# Side-chain swaps in a minibinder for a Pseudovibrio tetratricopeptide repeat protein

Target sequence: MGHILVNNKLAKGICACLLALGVVACQSNSSGLVYQNVPIDKAVGSSSNIDSLSAVVDANPTDADAYNKRGIAYAKAGRLDQATEDFNKSLQLRPNSYQAYANRALVERRKGNTSQAIQDYSAALSIKPDYVKALNGRGNTYRSIGQNTSALRDYNEVIRLNAGDAQAYHNRGLIYQAQGLQEAALNDFSSAVGLNSRAYSPLIARGVTYLSLGDAKSALKDFNAAIALNGKSASAWANRGRAEEALGQITEARQSYTRALQLSSTNQIAKEGAKRLAVSSGVPQA

Starting binder: MEKEKEKEKEKIFSLFEKIIKALKEIKEKGNLDNNPKFKKAEKIVRYYFGQFSYKNISLSLSEF

Predicted structure:
């Protein structure tokens, strides 16, 4: 508590809130209440935070940033139309906000409005051409609609601006993988792994690429490394089962699929794998 | 540094959420919907939470 209260205005505010809570509590019959910590992402999108930000907007109706920040809260709550409305108002008040354009683009992409998303990302980039968030976002949008040449151009620009951007290599690798360009995908996933030794997603993607090439041994090695980095990844365990199955290691594959299903009961790879191995083993299906 | 500042913000967001949750539970158990003291407490919490949220929410929405 004391370590959090370093700002004098914030300290006064928290003290006033605690006093108000204490006064109200004295007027009611209390029972045992359990308070939970709220993760920051859920807290930003919570109805209580949105209500609080609405009070800020009401007091400051011409502040473009107030609308932008409530729009972000709406987006995190999944209230995408209200997010768009706030970003629209933010842009009406400040037409050169590349942040608000990129925010609206992300929301429009989630609504399935990919043409609008590309238009808004492009507006952000006309204002700030090196805005990596908008380049990645536009690239992701192009990739989602199969416009791989445009996606590659945007990811290549991210890499040009920052050759150490592991995520851009991973994203580009995903395009090459989808195009069947497996060696190019391997190179990009290997770059992502080398640039971020704690990133398990590129290891999983590289392992899947190795399986497509018929190299189950290299795939298994990558899935084991991904599990070592995050033992709670259902995807890593399910894909390990695929590699083990391809190697004829049926007992081990069953164990890997079971572990994936324990971590995520809806994992399709593990469901299909467990089903295949139940039929092939002669074990009756329930 | 940047990670430590983010953790401090997370703690303060959590504190406000706990206070609001506590106020809601007290309101329900005590039937305080129209109590003037309780309405004032809610306004005070909302004001300070709003000021904190405005200052500390980024201008940029992160992809998930």
């Amino acid at each position: 508590m004391g370590h959090i209260l370093v700002n004098n205005k914030l300290a006064k505010g928290i003290c006033a809130c605690l006093l108000a809570l204490g006064v109200v509590a004295c007027q009611s019959n209390s029972s045992g209440l359990v308070y939970q910590n709220v993760p920051i992402d859920k807290a930003v999108g919570s109805s209580s935070n949105i209500d609080s930000l609405s009070a800020v907007v009401d007091a400051n109706p011409t502040d473009a940033d107030a609308y932008n920040k409530r729009g972000i809260a709406y987006a995190k709550a999944g209230r995408l139309d209200q997010a768009t409305e706030d970003f629209n108002k933010s842009l009406q008040l400040r037409p050169n906000s590349y942040q608000a354009y990129a925010n609206r683009a992300l929301v429009e992409r989630r609504k399935g409005n990919t043409s609008q998303a590309i238009q808004d990302y492009s507006a952000a980039l006309s204002i700030k051409p090196d805005y990596v968030k908008a380049l990645n976002g536009r690239g992701n949008t192009y990739r989602s609609i199969g416009q791989n040449t445009s996606a590659l151009r945007d990811y290549n620009e991210v890499i040009r601006l920052n050759a150490g951007d592991a995520q851009a290599y991973h994203n580009r690798g995903l395009i090459y993988q989808a195009q069947g360009l497996q060696e190019a995908a391997l190179n990009d996933f290997s770059s992502a792994v080398g640039l971020n030794s704690r990133a398990y997603s590129p290891l999983i993607a590289r392992g899947v690429t190795y399986l497509s090439l018929g190299d189950a041994k290299s795939a298994l090695k990558d899935f084991n490394a991904a599990i070592a980095l995050n033992g709670k990844s259902a995807s890593a365990w399910a894909n390990r089962g695929r590699a083990e199955e391809a190697l004829g290691q049926i007992t081990e594959a069953r164990q890997s699929y079971t572990r994936a299903l324990q971590l995520s009961s809806t994992n399709q790879i593990a469901k299909e794998g467990a089903k295949r191995l139940a039929v092939s083993s002669g074990v009756p299906q329930a | 540094m940047e990670k430590e500042k983010e953790k401090e913000k997370e703690k303060i967001f959590s504190l406000f959420e706990k206070i609001i949750k506590a106020l809601k539970e007290i309101k329900e158990k005590g039937n305080l919907d129209n109590n003037p003291k309780f309405k004032k407490a809610e306004k005070i919490v909302r004001y300070y939470f709003g000021q904190f949220s405005y200052k500390n929410i980024s201008l940029s929405l992160s992809e998930f």

Every structure and binding change here comes from a computer prediction, not a measurement.

## Isoleucine in place of Phe13

Would you expect this swap to loosen the binder's predicted hold?

Prediction: Yes, it loosens greatly.

In the binder's first helix, Phe13 rests against the target's Ile40, Ala43 and Val44. With isoleucine, no reliable binding pose emerges. This hydrophobic patch probably needs the ring's reach and broad face.

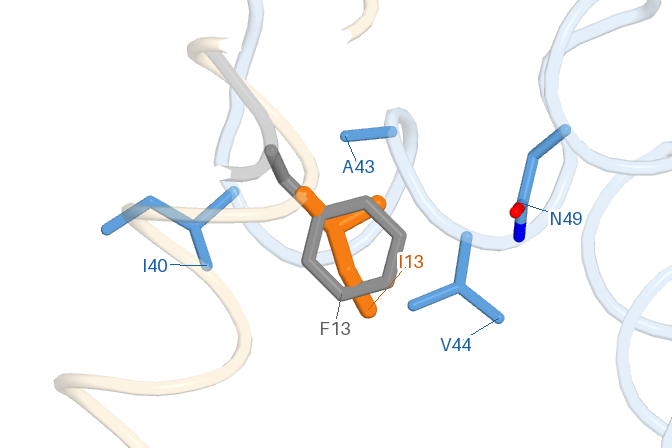
Isoleucine (orange) in place of Phe13 (gray), with target residues Ile40, Ala43 and Val44 in blue. Here and below, any dashes link polar atoms that lie close in one sampled model; some don't hold up in repeat predictions, and the text doesn't count them.

## Lysine in place of Gly50

Does this swap leave the predicted affinity intact?

Prediction: No, affinity drops sharply.

Gly50, in the binder's second helix, grazes the target's Ser52, Leu53 and Val56. The lysine candidate has no convincing placement, suggesting that the helix lies too close to admit a long side chain.

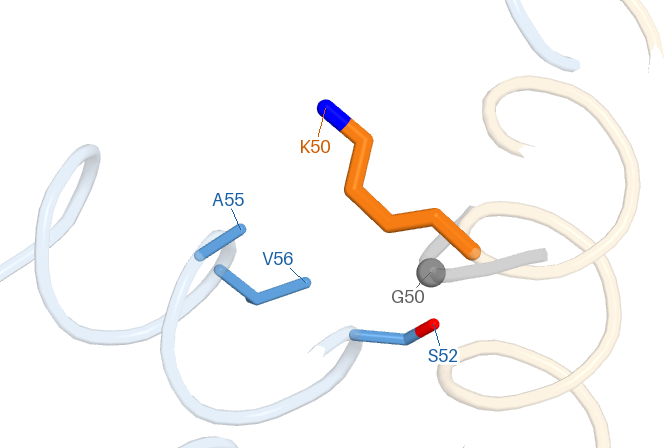
Lysine in place of Gly50, with target Ser52, Ala55 and Val56.

## Tyrosine in place of Leu23

Is this candidate predicted to be affinity-enhancing, affinity-reducing or neutral?

Prediction: Strongly affinity-reducing.

The binder's Leu23 meets the target's Leu21 in a hydrophobic contact between helices. Tyrosine leaves the docking uncertain, perhaps because its rigid ring and polar tip fit poorly there.

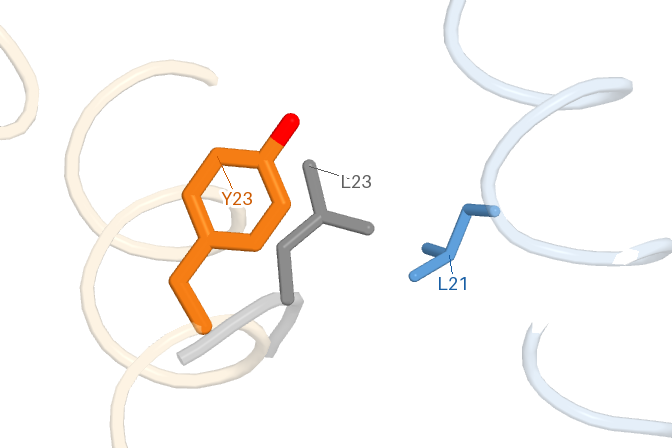
Tyrosine in place of Leu23, overlaid on the parent pose beside target Leu21.

## Glutamine in place of Glu17, leucine in place of Ser58

Could these swaps give the binder a tighter predicted hold?

Prediction: No, a much looser hold.

The binder's Glu17 hydrogen-bonds to the target's Ser46 and Ser48, while Ser58, in the binder's tail loop, brushes target Lys69 and Ile72. The candidate finds no dependable pose. Glutamine can still form hydrogen bonds, so crowding by leucine is plausible, but neither swap is tested alone.

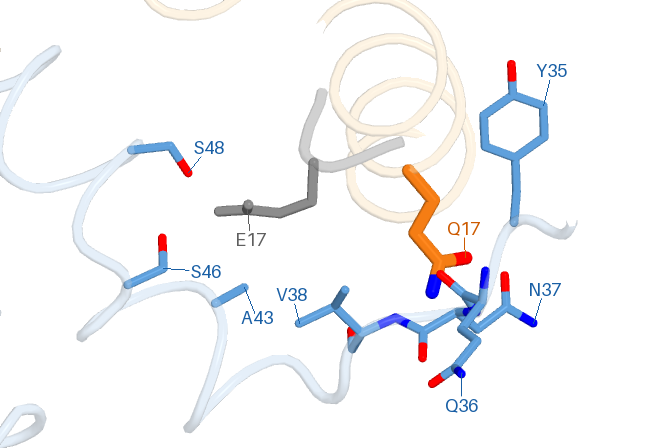
Glutamine in place of Glu17, overlaid on the parent pose near target Ser46 and Ser48.

## Tyrosine in place of Gly30

Can you tell whether this swap improves the predicted affinity?

Prediction: Yes, affinity improves.

Gly30, in the binder's first helix, has no lasting target contact. Tyrosine reaches the target's Ser28 and hydrogen-bonds to the backbone there and at Asn29, which may explain the gain. This candidate becomes the parent sequence.

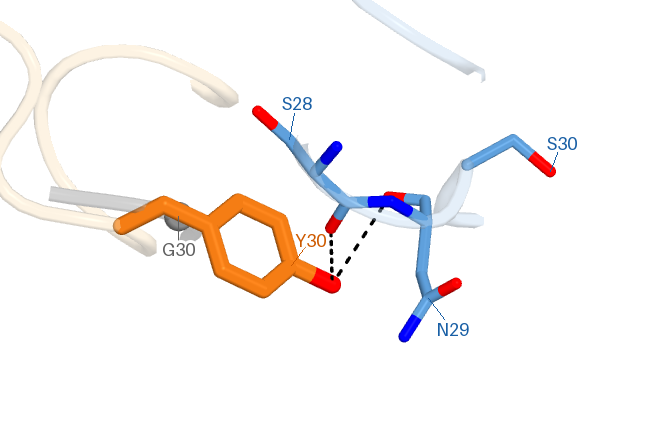
Tyrosine in place of Gly30, with target Ser28, Asn29 and Ser30.

## Tyrosine in place of Gly50, valine in place of Leu59

Would this candidate be expected to bind better or worse than the parent sequence?

Prediction: Far worse.

No trustworthy pose remains. Tyrosine may crowd the target's Ser52, Leu53 and Val56, as lysine seemed to. Shortening the binder's Leu59 could also hurt: it lies against target Asp65, Asn68, Lys69 and Gln99, with backbone hydrogen bonds to Asn68 and Asn103.

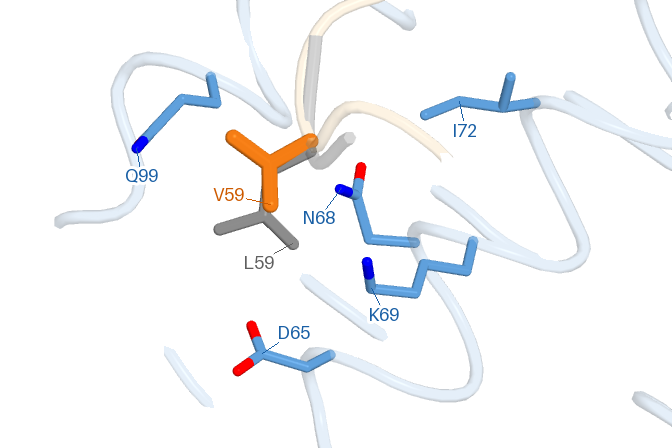
Valine in place of Leu59, with target Asp65, Asn68, Lys69 and Gln99.

## Asparagine in place of Lys37, aspartate in place of Phe64

Would you expect these swaps to loosen the predicted hold?

Prediction: No, the hold is about the same.

The binder's Lys37 only skims the target's Val23 and Gln27, and asparagine makes no regular contact. The binder's terminal Phe64 nestles against target Ala75, Leu80, Leu106 and Arg110, whereas aspartate just grazes Lys76. Binder Glu63 gains contact with target Leu106, perhaps compensating. The parent sequence stays.

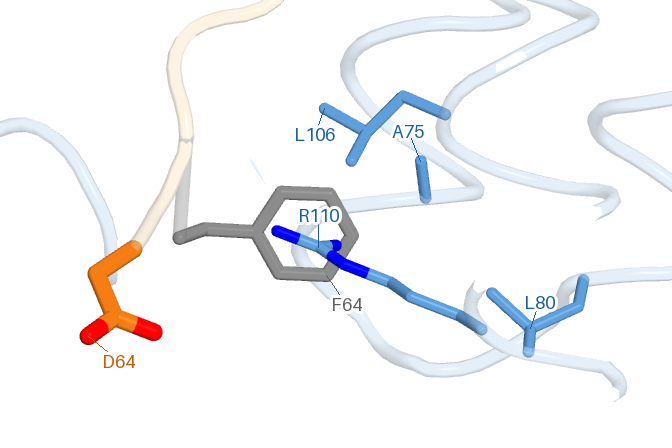
Aspartate in place of Phe64, with target Ala75, Leu80, Leu106 and Arg110.

## Valine in place of Tyr54

Does this swap leave the predicted affinity intact?

Prediction: No, affinity drops.

In the binder's second helix, Tyr54 spans the target's Val56, Asp63, Asp65, Ala66 and Lys69, hydrogen-bonding to Asp63. Valine keeps Val56, Ala66 and a backbone hydrogen bond to Lys69, but loses both aspartates. The site seems to favor a long ring with a polar tip.

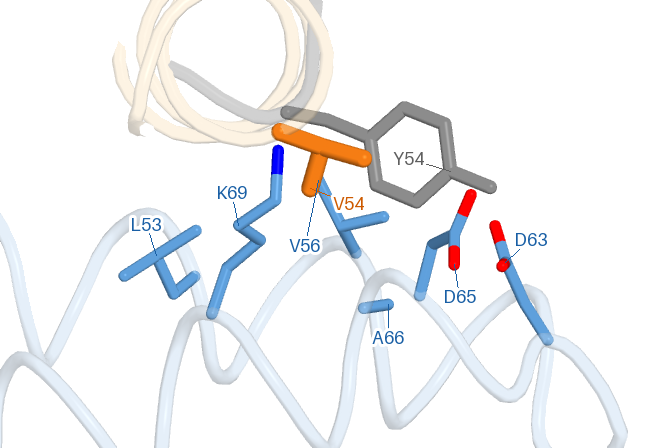
Valine in place of Tyr54, with target Val56, Asp63, Asp65, Ala66 and Lys69.

## Serine in place of Lys18, aspartate in place of Ser60

Is this pair predicted to be affinity-enhancing, affinity-reducing or neutral?

Prediction: Affinity-enhancing.

Serine at binder position 18 gives up lysine's contacts with the target's Tyr35 and Asn37. In the tail, aspartate keeps Ser60's hydrogen bond to target Tyr131 and packs against that residue too, its negative charge plausibly suiting the adjacent Lys133. Binder Ser14 and Ser62 also gain hydrogen bonds, to the target's Gln36 backbone and Lys76 respectively. Either swap could be responsible, and both enter the parent sequence.

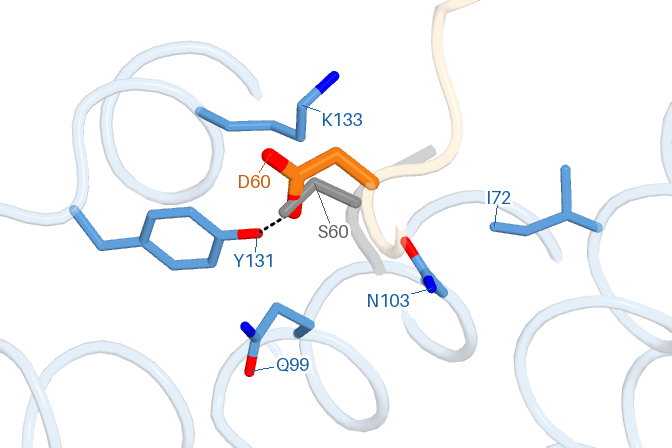
Aspartate in place of Ser60, with target Tyr131 and Lys133.

## Asparagine in place of Tyr30, methionine in place of Asp60

Could these swaps tighten the predicted hold?

Prediction: No, a looser hold.

The binder's Tyr30 has no steady contact in the current parent, and asparagine makes none either. Methionine still touches the target's Tyr131 and Lys133 but loses the hydrogen bond to Tyr131. That loss may matter, though the second swap and a shift in pose cloud the cause.

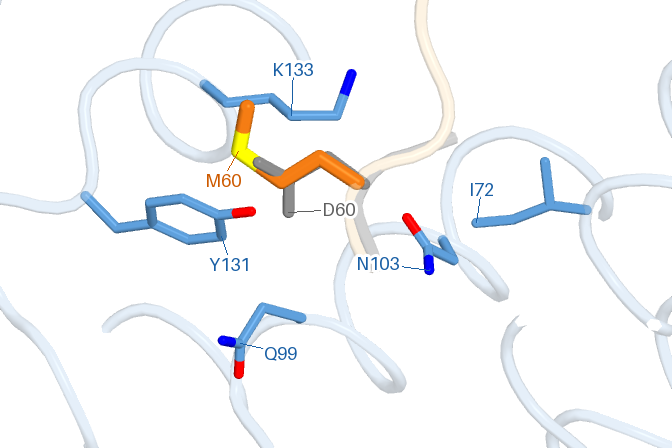
Methionine in place of Asp60, with target Tyr131 and Lys133.

## Tryptophan in place of Phe16, aspartate in place of Glu63

Can you tell whether this pair improves the predicted affinity?

Prediction: No, affinity drops.

Neither ring at binder position 16 touches the target consistently. In the tail, aspartate keeps Glu63's salt bridge to the target's Arg109 and adds one to Arg110. However, the pose shifts, and binder Ser14 and Arg46 lose their packing against target Asn37 and Ala55. An extra salt bridge does not guarantee a predicted gain.

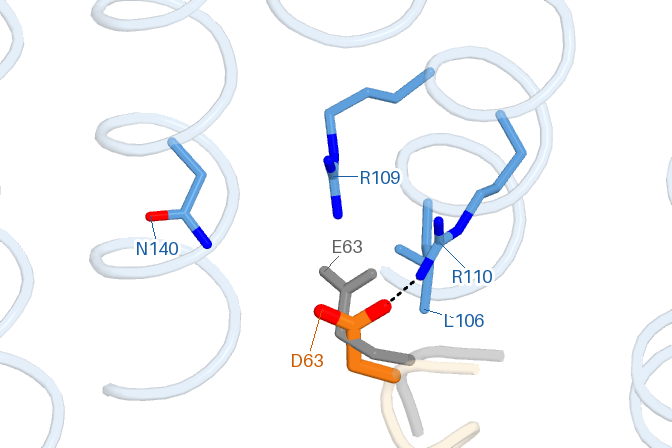
Aspartate in place of Glu63, with target Arg109 and Arg110.

## Isoleucine in place of Leu15, alanine in place of Tyr48

Would this candidate be expected to bind better or worse than the parent sequence?

Prediction: Neither; about the same.

Isoleucine turns binder Leu15's glancing contact with the target's Tyr35 into closer packing. Binder Tyr48 has no stable contact here, and alanine only brushes target Leu10. Binder Arg46 gains a salt bridge to target Asp51 but loses Ala55. Gains and losses may cancel, and neither swap is kept.

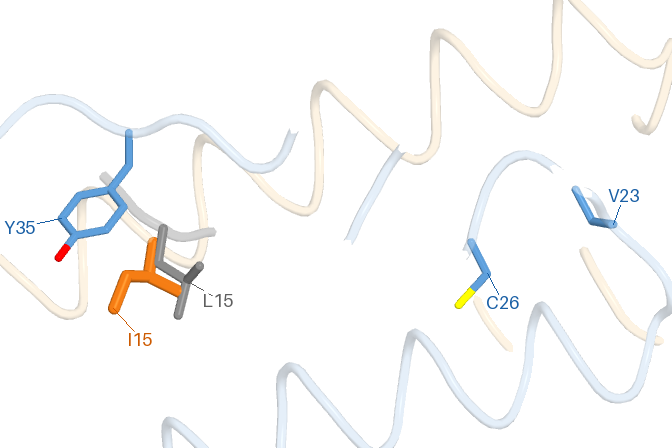
Isoleucine in place of Leu15, with target Val23, Cys26 and Tyr35.

## Tyrosine in place of Lys7, valine in place of Ile19

Would you expect these swaps to loosen the predicted hold?

Prediction: No, the hold is essentially unchanged.

Neither original residue in the binder's first helix engages the target steadily in the parent. Tyrosine grazes the target's Asn37, and valine its Ala20. The pose shifts, but such light contacts apparently add little. The parent sequence stays.

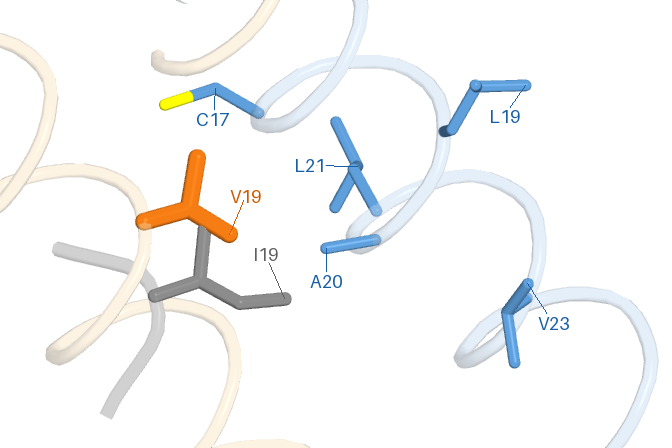
Valine in place of Ile19, with target Cys17, Ala20 and Leu21.

## Tryptophan in place of Phe64

Does this swap leave the predicted affinity intact?

Prediction: No, affinity drops.

Tryptophan at the binder's end keeps the target's Ala75 and Arg110 but loses Leu80, Leu106 and the backbone hydrogen bond to Arg110. Since the earlier aspartate candidate tolerated losing these contacts, awkward bulk seems a likelier cause than lost packing alone.

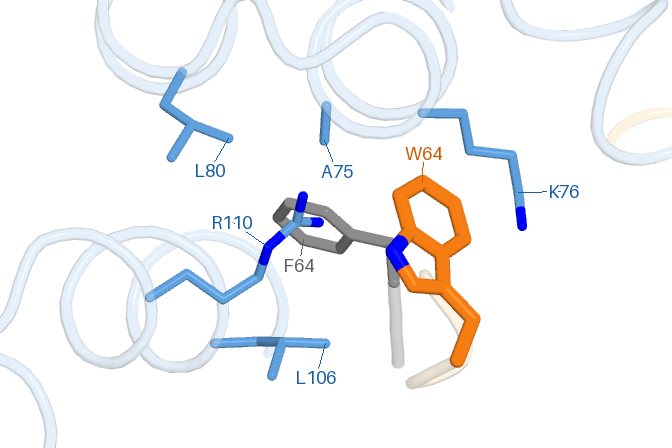
Tryptophan in place of Phe64, with target Ala75, Leu80, Leu106 and Arg110.

## Methionine in place of Phe16

Is this candidate predicted to be affinity-enhancing, affinity-reducing or neutral?

Prediction: Affinity-reducing.

The binder's Phe16 has no steady partner in the parent, and methionine merely skims the target's Asn49, so direct contacts explain little. Elsewhere, binder Ser14 and Arg46 lose packing, as in the candidate with tryptophan here. Phenylalanine may help position the binder's helices.

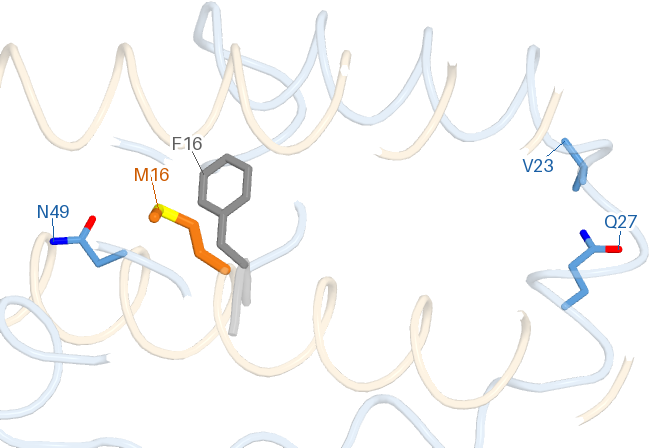
Methionine in place of Phe16, with target Val23, Gln27 and Asn49.

## Methionine in place of Glu17, leucine in place of Ser62

Could these swaps give the binder a tighter predicted hold?

Prediction: Yes, a tighter hold.

Methionine trades binder Glu17's hydrogen bonds to the target's Ser46 and Ser48 for packing against Val38, Ala43 and Ser46, a partly hydrophobic surface that plausibly suits it. Leucine drops binder Ser62's hydrogen bond to target Lys76 and lightly touches Leu106. Binder Glu10 also gains a hydrogen bond to target Asn37. The credit cannot be divided, and both swaps join the parent sequence.

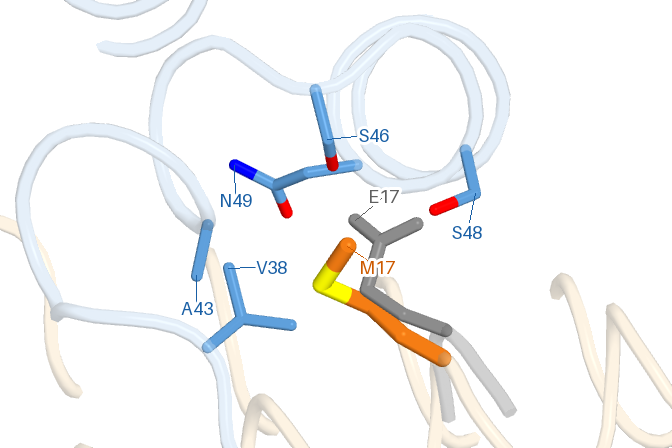
Methionine in place of Glu17, with target Val38, Ala43, Ser46 and Ser48.

## Proline in place of Leu59

Can you tell whether this swap improves the predicted affinity?

Prediction: No, affinity drops.

Proline preserves the binder's backbone hydrogen bonds to the target's Asn68 and Asn103 but loses leucine's packing against Asp65, Asn68, Lys69 and Gln99. Side-chain reach appears to matter, consistent with the earlier valine candidate.

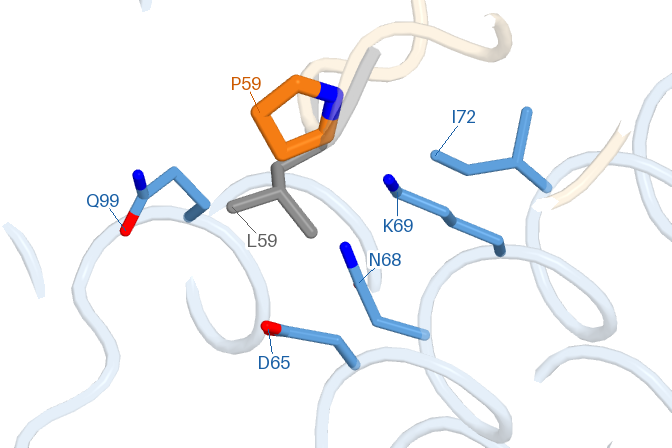
Proline in place of Leu59, with target Asp65, Asn68, Lys69 and Gln99.

## What this target wants from a binder

The best design carries Met17, Ser18, Tyr30, Asp60 and Leu62. It is predicted to bind far better than the starting binder, with a confidently modelled interface.

Final binder: MEKEKEKEKEKIFSLFMSIIKALKEIKEKYNLDNNPKFKKAEKIVRYYFGQFSYKNISLDLLEF

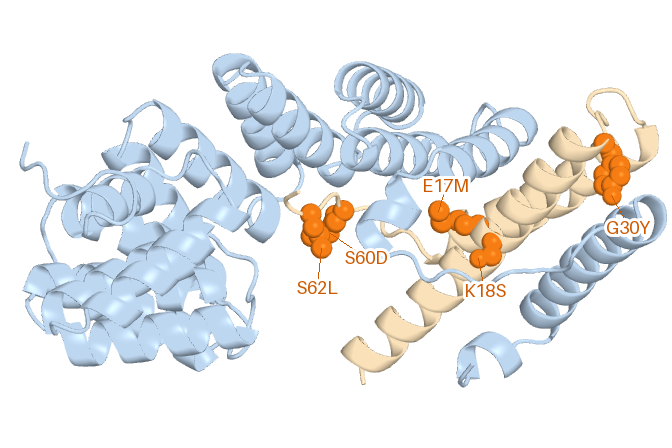
The final complex, with the target pale blue, the binder pale orange and changed side chains as orange spheres.

Along the binder's first helix, the predictions favor phenylalanine at 13 against target Ile40, Ala43 and Val44, leucine at 23 against target Leu21, and Phe16 left alone. Tyrosine at 30 helps, although its contact with target Ser28 comes and goes. In the second helix, they favor glycine at 50 and tyrosine at 54, reaching target Asp63.

In the tail, they favor leucine at 59, beside target Asn68 and Lys69. Aspartate at 60, near target Tyr131 and Lys133, looks useful, as does methionine at 17 back in the first helix, but each arrived with a second swap. Untested binder residues Ile57 and Leu61 also contact the target's Ile72, and Glu63 pairs with its Arg110.

The predictions argue against bulk at binder position 50, larger rings at 23 or 64, and shorter side chains at 13, 54 or 59.